# Nanobody mutations at a helical site on chorismate mutase

The starting design was a 125-residue nanobody (VHH), modelled against a mainly helical surface of a chorismate mutase from Gammaproteobacteria. All structures and changes in binding described here came from prediction, not measurement.

Target sequence: MPYKLYTVVLLLAAATFSATATSVSSPSIGNLINERLSWMKDVAGYKAQHHQAIEDLQQENKVLESTITDADSLGLKGESVRPFIQAQMDAAKAIQYRYRADWLAAPETDWQPRPLQDVRTQIGQLSARILQSVAARLKSGQPLTEQDRKAFMHAVQQKNLHEQDKNKIWETIKGISLKD

Starting nanobody: QVQLVESGGGVVQTGDSLMLSCTVSGHIPDFHALGWFRQTPRKQREFVAAIYDVSDKTIYGNSVKGRFTVSRDNAKNMVYLRMNSLKPEDTAVYFCAVRLFFAGALYDEDYVDYWGQGTQVTVSS

Backbone model:
């Protein structure tokens, strides 16, 4: 599968520096994951238009190895991220399969996926920001709480995403660790 | 548009050192690895080295680890490959390359988002 089917550009994050008193709130881990998952309808649409399978295990394994290396570059223990990346890939595939099933009975002929280049860029940048946010939380030393779980479950809301998909993502965040 | 232009190739002898440069024009999207691939006379394209924009972390292919160093100068928009202890098997066309994060395998040429034109390095015995 050519990588150009997954071309990616653009997330706007406006951060202004003030030398004193004012902090800019970062998007939550849940909000970032939700935003990333919001692009899965576009991925499903592209694959449907090009008659491409949703699952490609060889490709997914290559992406997983690369993602582990990318996570190391962000200060995370790359192998600790593997279950989390797998859970996100599984949730993304589940959304895509469910859209493909929906479209059998009710095609969305008036809808077009966003441009593939934008889709790939957003997915890549959001993936990096998700891992940066996890790293920042771990560096803070503050453990994840039940309140954090509730906030995550509230923030992650997508059509064709089920509670058990979200639960798997949440449980795997807890297994992520910093590099020694 | 992103453009990558390599320079510094040439003919050297076994054991020599050589430094390749890559001039970057345009804006590369945040969260990327910038580095080098090479294409040998046997037509295999092989990952050589890369440096991440976020952390300056470097990654090397097994065949060059310990001999090659990748580095980056953001003020000059340059990436470099310093090649020490060159061997005849290092003879190749060297390409500057960019891969965005999470686009695909770092070592896989199919997931490179921007390519340079290439510069020839020939190591005579």
């Amino acid at each position: 599968m050519p990588y150009k089917l997954y071309t990616v550009v653009l997330l706007l994050a406006a951060a202004t520096f003030s030398a004193t008193a004012t902090s800019v709130s970062s998007p939550s881990i849940g909000n970032l994951i939700n935003e990333r998952l919001s692009w899965m309808k576009d991925v499903a649409g592209y694959k449907a238009q090009h008659h491409q399978a949703i699952e490609d295990l060889q490709q997914e394994n290559k992406v997983l190895e690369s993602t582990i290396t990318d996570a190391d570059s962000l200060g995370l223990k790359g192998e600790s991220v593997r279950p989390f990346i797998q859970a996100q890939m599984d949730a993304a595939k589940a959304i895509q399969y469910r859209y493909r099933a929906d479209w059998l009975a009710a095609p969305e002929t008036d809808w077009q996926p966003r441009p593939l280049q934008d889709v790939r860029t957003q997915i890549g940048q959001l993936s990096a920001r998700i891992l940066q946010s996890v790293a920042a939380r771990l560096k803070s030393g503050q453990p994840l709480t039940e309140q954090d779980r509730k906030a995550f479950m509230h923030a992650v809301q997508q059509k064709n995403l089920h509670e058990q998909d979200k639960n798997k993502i949440w449980e795997t965040i807890k297994g992520i660790s910093l590099k020694d | 548009q992103v453009q990558l232009v390599e320079s510094g190739g040439g003919v050297v002898q076994t054991g020599d050192s050589l430094m390749l440069s890559c001039t970057v024009s345009g804006h590369i999207p945040d969260f990327h690895a910038l580095g080098w691939f090479r294409q040998t006379p046997r037509k295999q394209r092989e990952f050589v080295a890369a440096i991440y924009d976020v952390s300056d972390k470097t990654i090397y292919g097994n065949s060059v680890k310990g001999r090659f160093t990748v580095s980056r100068d953001n003020a000059k928009n340059m990436v470099y490959l310093r090649m020490n202890s060159l061997k005849p098997e290092d003879t190749a066309v060297y390409f500057c390359a960019v891969r965005l994060f999470f686009a695909g395998a770092l070592y896989d040429e199919d997931y490179v988002d921007y390519w340079g034109q290439g510069t020839q390095v020939t190591v005579s015995s």

Numbering runs sequentially along each chain and follows no antibody scheme. In CDR3, F102 lay between two target helices, F101 rested beside it, and R99 formed a salt bridge with target D70. The backbone of G104 and L106 hydrogen-bonded to target S66, while Y111 reached target Q59 and D113 paired with target R120. In CDR2, Y52, V54, S55 and K57 lined the target's T69 to L74 stretch. From CDR1, F31 touched target A128 and Q132.

## F102Y and V112A

F102 packed against target T67, D70, G124, S127, A128 and L131, and its backbone hydrogen-bonded to D70. V112 had no steady contact. Taken as a whole, the mutant was predicted to bind far less tightly than the starting design. No reliable pose emerged. The site may have had no room for an added hydroxyl, although V112A could also have contributed.

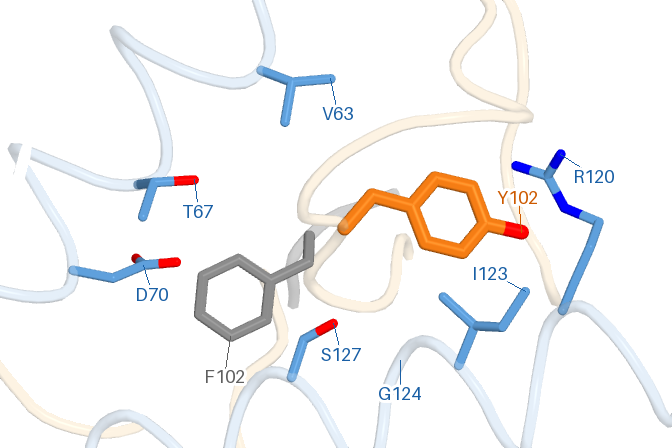
F102Y near target T67, D70, G124 and S127, with the old side chain in gray, the new one in orange and target residues in blue. These views use one predicted model apiece and draw its polar contacts as dashes; only those that persist from model to model count as bonds in the text.

## P29V and D110T

Neither P29 in CDR1 nor D110 in CDR3 touched the target consistently. With the starting design as the baseline, the pair sharply lowered predicted affinity. The mutant could not be placed with confidence. Lost contacts did not explain this, and a change in loop shape was one possibility.

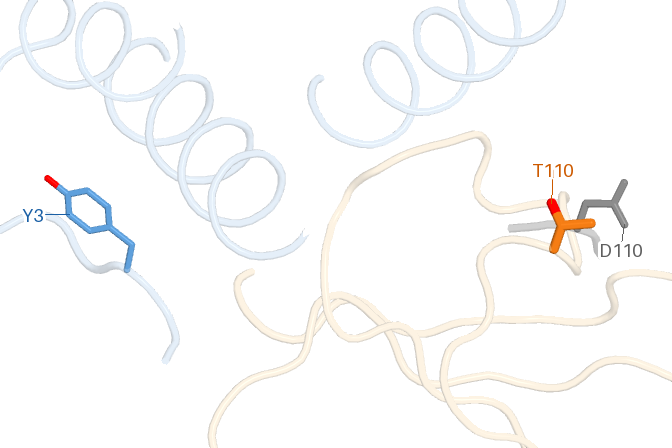
D110T, shown with target Y3.

## S55V and I59R

In CDR2, S55 rested on target S73 and I59 grazed target T69. Within the binder, these changes greatly decreased computed affinity. No dependable binding mode was found. A branched hydrophobic residue may have suited the polar S73 contact poorly, or the long, charged arginine may have been hard to accommodate.

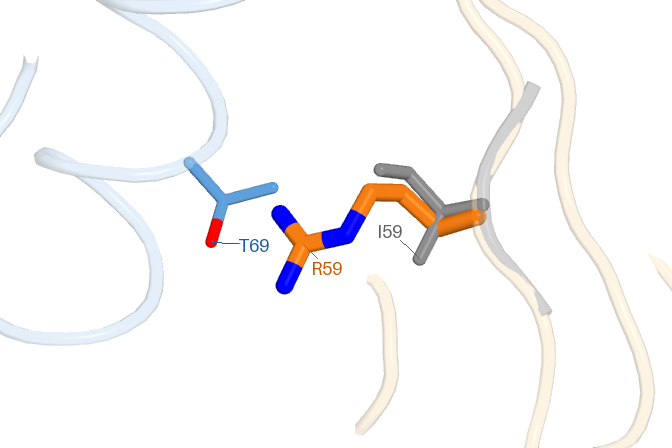
I59R beside target T69, with the mutant laid onto the earlier design's pose.

## S55N

This mutation changed only S55, the neighbour of target S73. Where it was made, predicted affinity was roughly preserved, and the starting design was retained. N55 still packed on S73 and added a hydrogen bond to its backbone, while binder L100 picked up target T121. The new bond may have done little more than replace one to water.

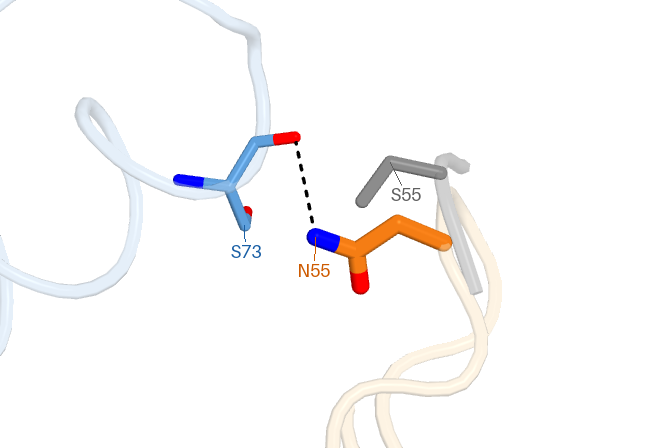
S55N beside target S73.

## Y52F and R99E

Y52 lay against target T69, D70 and S73 and hydrogen-bonded to D70. R99 made a salt bridge with D70 and a hydrogen bond to target S66. Taken as a whole, this mutant was expected to bind much more weakly than the starting design. Its placement was uncertain. It removed two polar partners of D70 and introduced a like charge nearby, a plausible combined cause.

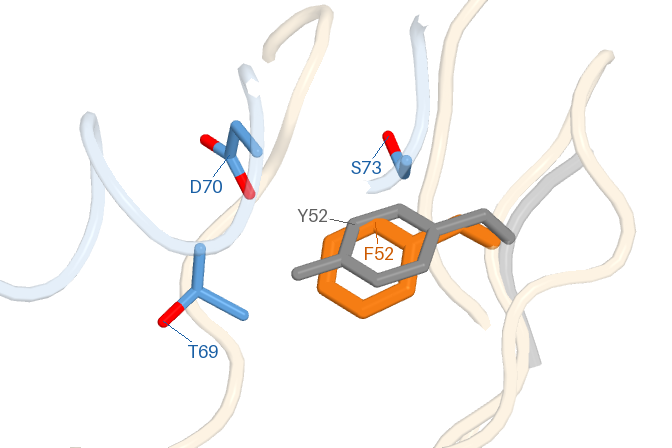
Y52F near target T69, D70 and S73, with the mutant laid onto the earlier design's pose.

## D30G and L106V

D30 had no regular target contact, and L106 bonded through its backbone to target S66. Against the starting design, the two mutations lowered modelled affinity by a wide margin. No convincing complex formed. Glycine could have loosened CDR1, or valine, which branches close to the backbone, could have disturbed the bond to S66.

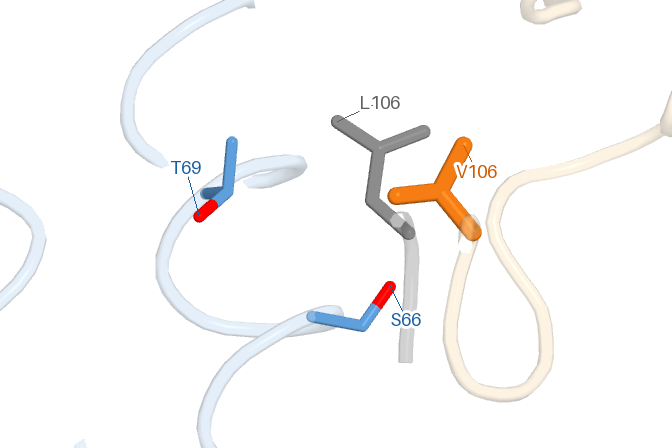
L106V near target S66 and T69.

## F102A

The F102 ring bridged target T67 and D70 on one helix and G124 to L131 on the other. Within the binder, trimming it to alanine steeply decreased predicted affinity. The model no longer settled on a pose. This single change suggested that the ring was an anchor, filling a space that a methyl group could not.

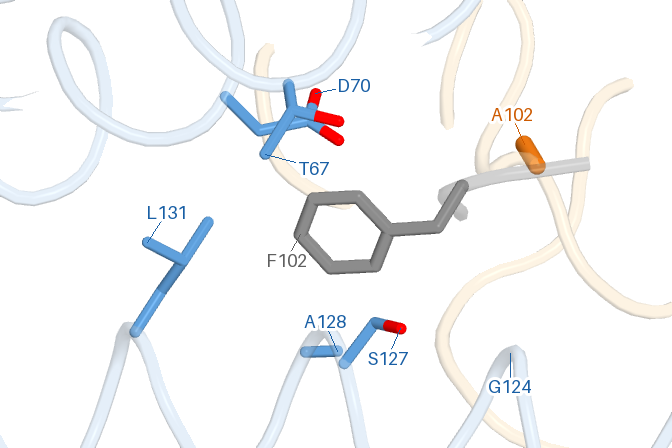
F102A among target T67, D70, G124, S127, A128 and L131.

## V54T and A103G

V54 packed on target L74, and A103 only brushed target R120. Where both mutations were made, predicted affinity climbed, and the mutant became the best design so far. T54 kept the L74 contact and hydrogen-bonded to both the side chain and backbone of target S73. G103 made no steady contact, and binder R99 lost its bond to target S66. Threonine offers valine's shape plus a hydroxyl, which seemed to suit this partly polar spot, but the glycine's share was not separated out.

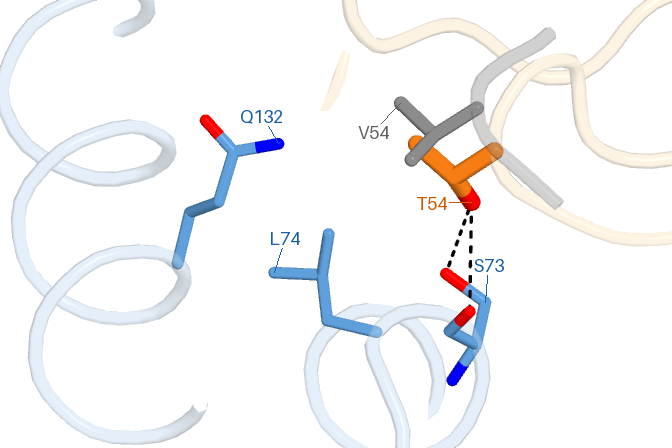
V54T with target S73, L74 and Q132.

## R99P and Y111W

R99 held its salt bridge to target D70, while Y111 packed on target Q59 and hydrogen-bonded to it. The double mutant was predicted to bind far less tightly than the best design so far. It had no trustworthy pose. Proline removed the charge and may have bent CDR3, though the bulkier tryptophan could also have interfered.

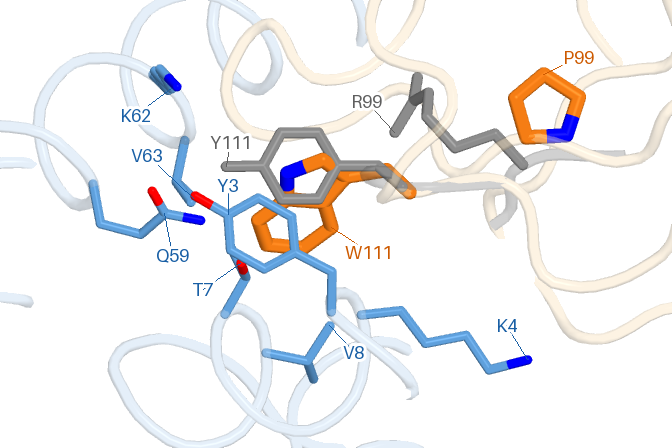
R99P and Y111W with target residues including Y3, Q59, K62 and V63, the mutant laid onto the earlier design's pose.

## T54Y and R99F

T54 bonded to target S73 and touched L74, and R99 paired with target D70. With the best design so far as the baseline, these mutations heavily reduced computed affinity. The binder's position was left unresolved. Phenylalanine could not replace the salt bridge, and tyrosine may have been too large for threonine's place. Either could have been responsible.

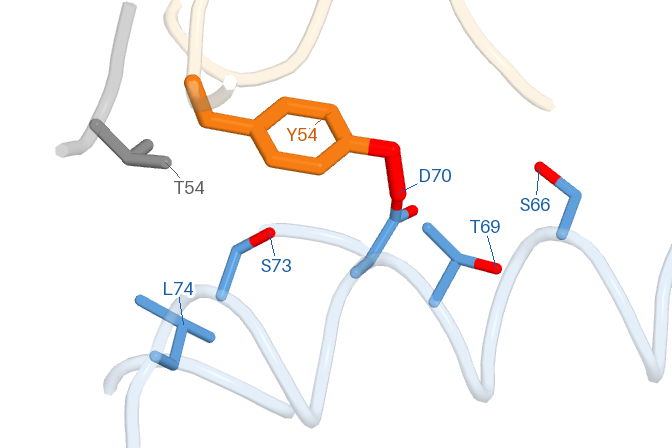
T54Y near target S66, T69, D70, S73 and L74.

## A33V and Y111T

A33 in CDR1 made no lasting contact, whereas Y111 packed on and bonded to target Q59. Within the binder, the two changes increased predicted affinity, giving a new best design so far.

V33 just reached target D70, T111 had no steady contact, and the pose shifted. Binder F102 gained target A71 and L74, and F101 gained S73. Binder F31 left target A128 and Q132, and T54 lost its bond to the S73 side chain. A better seating of CDR3 may have outweighed the losses, but neither mutation could be credited alone.

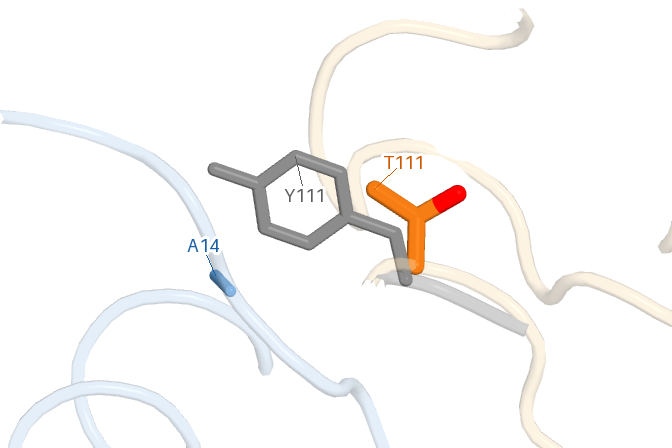
Y111T with target A14, the old binder laid onto the new pose.

## Y52T

Y52 covered target T69, D70 and S73, with a hydrogen bond to D70. Where threonine replaced it, predicted affinity fell a long way. No credible pose remained. Threonine kept a hydroxyl but probably could neither reach D70 nor cover the helix as the ring had.

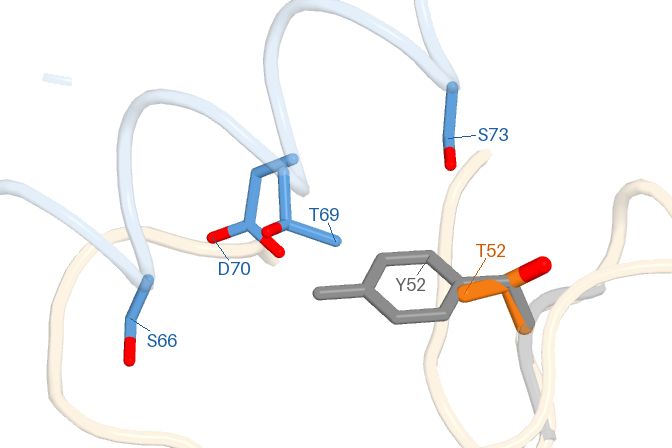
Y52T near target S66, T69, D70 and S73, with the mutant laid onto the earlier design's pose.

## G103L and L106F

G103 had no consistent contact, and the L106 backbone bonded to target S66. Taken as a whole, the mutant was expected to bind about as tightly as the best design so far, and it was not carried forward.

L103 packed on target R120 and G124, and F106 kept the backbone bond while adding packing on S66. The pose moved, restoring binder F31's contacts with target A128 and Q132 and T54's bond to the S73 side chain. However, binder F101 lost target S73, and F102 lost A71 and L74. Gains and losses apparently cancelled.

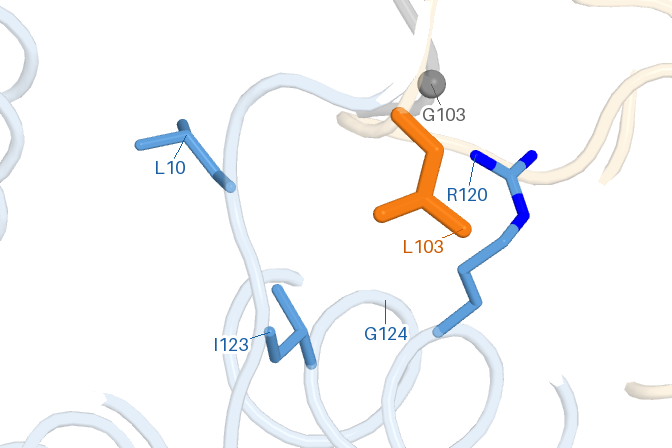
G103L with target L10, R120, I123 and G124, the old binder laid onto the new pose.

## F101M

F101 lay on target D70, S73 and L74. With the best design so far as the baseline, F101M raised predicted affinity and was carried forward.

M101 kept D70 and L74 but not S73. As the pose shifted, binder F31 regained target A128 and Q132, and T54 regained its bond to the S73 side chain, while A105 lost target V63. Binder F102 held on to target A71 and L74. The slimmer, more flexible methionine may have let the loops settle together in a way the rigid ring had not.

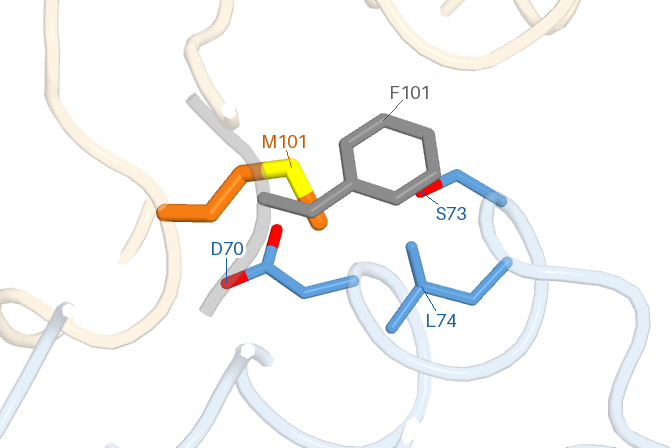
F101M beside target D70, S73 and L74.

## Y52H

Y52 still packed on target T69, D70 and S73 and bonded to D70. Within the binder, the change to histidine greatly decreased modelled affinity. H52 kept a hydrogen bond to D70 and touched T69 and S73, but no longer packed on D70. The pose shifted, and binder T54 lost target L74 and its bond to the S73 side chain. A hydrogen bond from a smaller, more polar ring was apparently not enough.

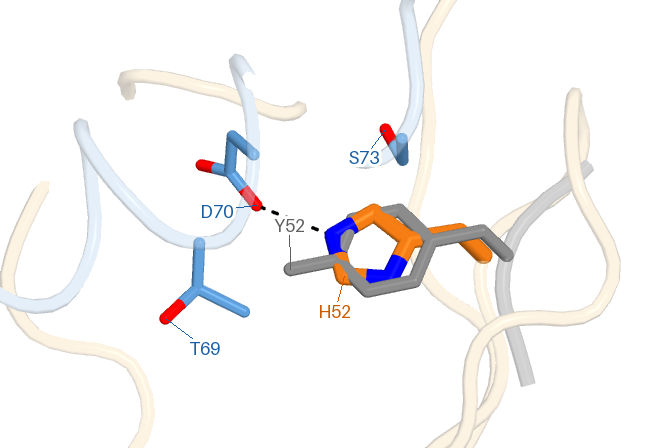
Y52H with target T69, D70 and S73.

## F31I and Y52K

F31 rested on target L74, A128 and Q132, and Y52 on target T69, D70 and S73. Where both were replaced, predicted affinity dropped steeply. The complex could not be modelled confidently. Lysine might have paired with D70 but lacked a flat packing surface, and the cost of F31I could not be judged separately.

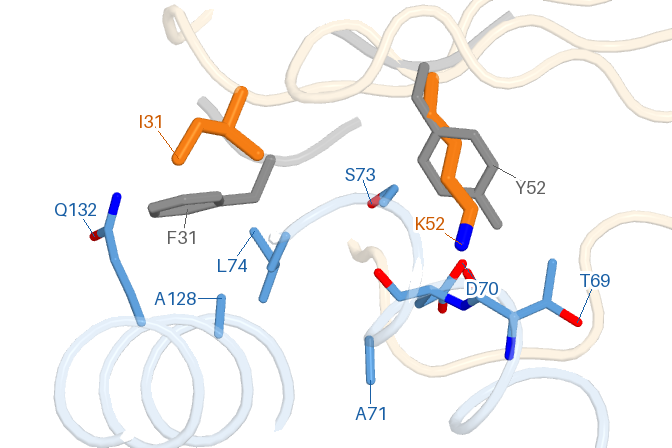
F31I and Y52K near target T69, D70, S73, L74, A128 and Q132, with the mutant laid onto the earlier design's pose.

## Y52F

This mutation removed only the hydroxyl through which Y52 bonded to target D70. Taken alone, Y52F was predicted to bind less tightly than the best design so far. F52 kept the packing on target T69, D70 and S73 but lost the hydrogen bond. The setback was smaller than with threonine or histidine, suggesting that the ring did much of the work and the hydroxyl added to it.

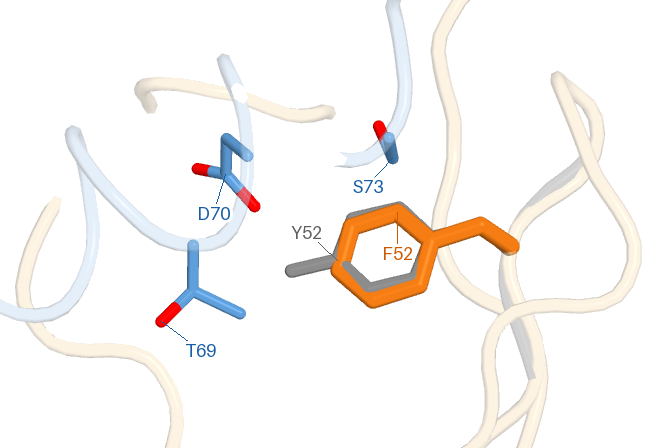
Y52F with target T69, D70 and S73.

## Y52L

Y52 supplied both a ring against target T69, D70 and S73 and a bond to D70. Relative to the best design so far, leucine lowered computed affinity drastically. L52 only skimmed D70 and S73, and binder K57 stopped packing on target D72 and S73. Hydrophobicity without the ring's reach and flat face seemed insufficient.

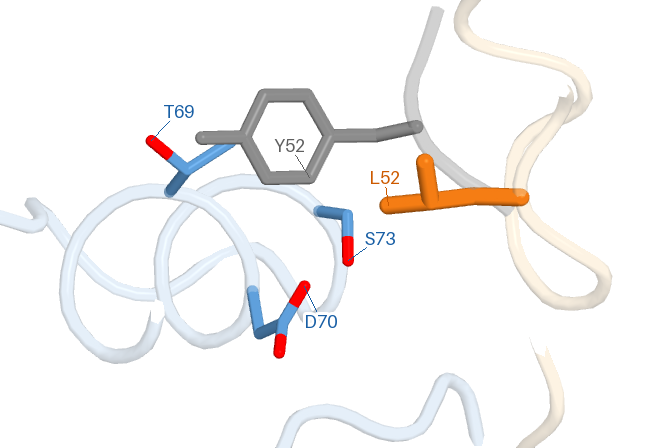
Y52L with target T69, D70 and S73.

## The resulting design and the target's preferences

The best design overall carried A33V, V54T, F101M, A103G and Y111T. It was predicted to bind far better than the start, with a confidently modelled interface.

Final sequence: QVQLVESGGGVVQTGDSLMLSCTVSGHIPDFHVLGWFRQTPRKQREFVAAIYDTSDKTIYGNSVKGRFTVSRDNAKNMVYLRMNSLKPEDTAVYFCAVRLMFGGALYDEDTVDYWGQGTQVTVSS

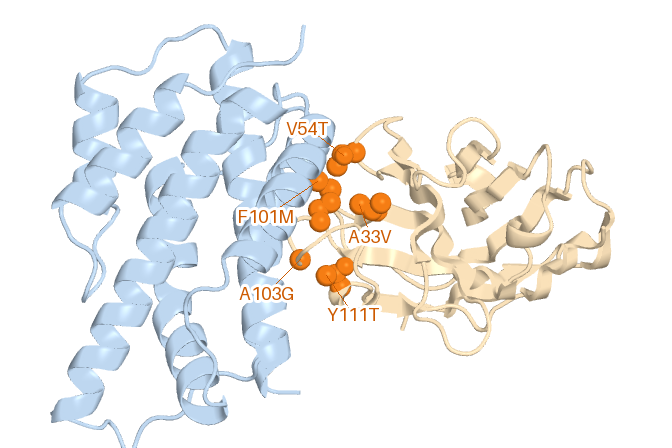
The whole final complex, with the target in pale blue, the binder in pale orange and side chains that differ from the start as orange spheres.

The predictions favored a binder built around target D70 and the space between the two helices. Binder F102 filled that space and bonded to D70 through its backbone. Position 52 called for tyrosine, with both its ring and its hydroxyl. R99 supplied a positive charge to D70, and every mutant lacking it fared badly, although each carried a second mutation.

Around that core, the models preferred flexible, hydrophobic methionine to phenylalanine at binder position 101. They were also consistent with a small hydroxyl-bearing residue at 54, facing target S73 and L74. Binder F31 on target A128 and Q132, K57's salt bridge to target D72 and L106's backbone bond to target S66 rounded out the interface. Binder Y111's hold on target Q59 appeared dispensable.

The predictions argued against shrinking F102 or replacing Y52 and, less directly, against removing the charge at 99. They also gave no reason to add contacts for their own sake, since the extra ones at binder positions 55, 103 and 106 left expected affinity about the same.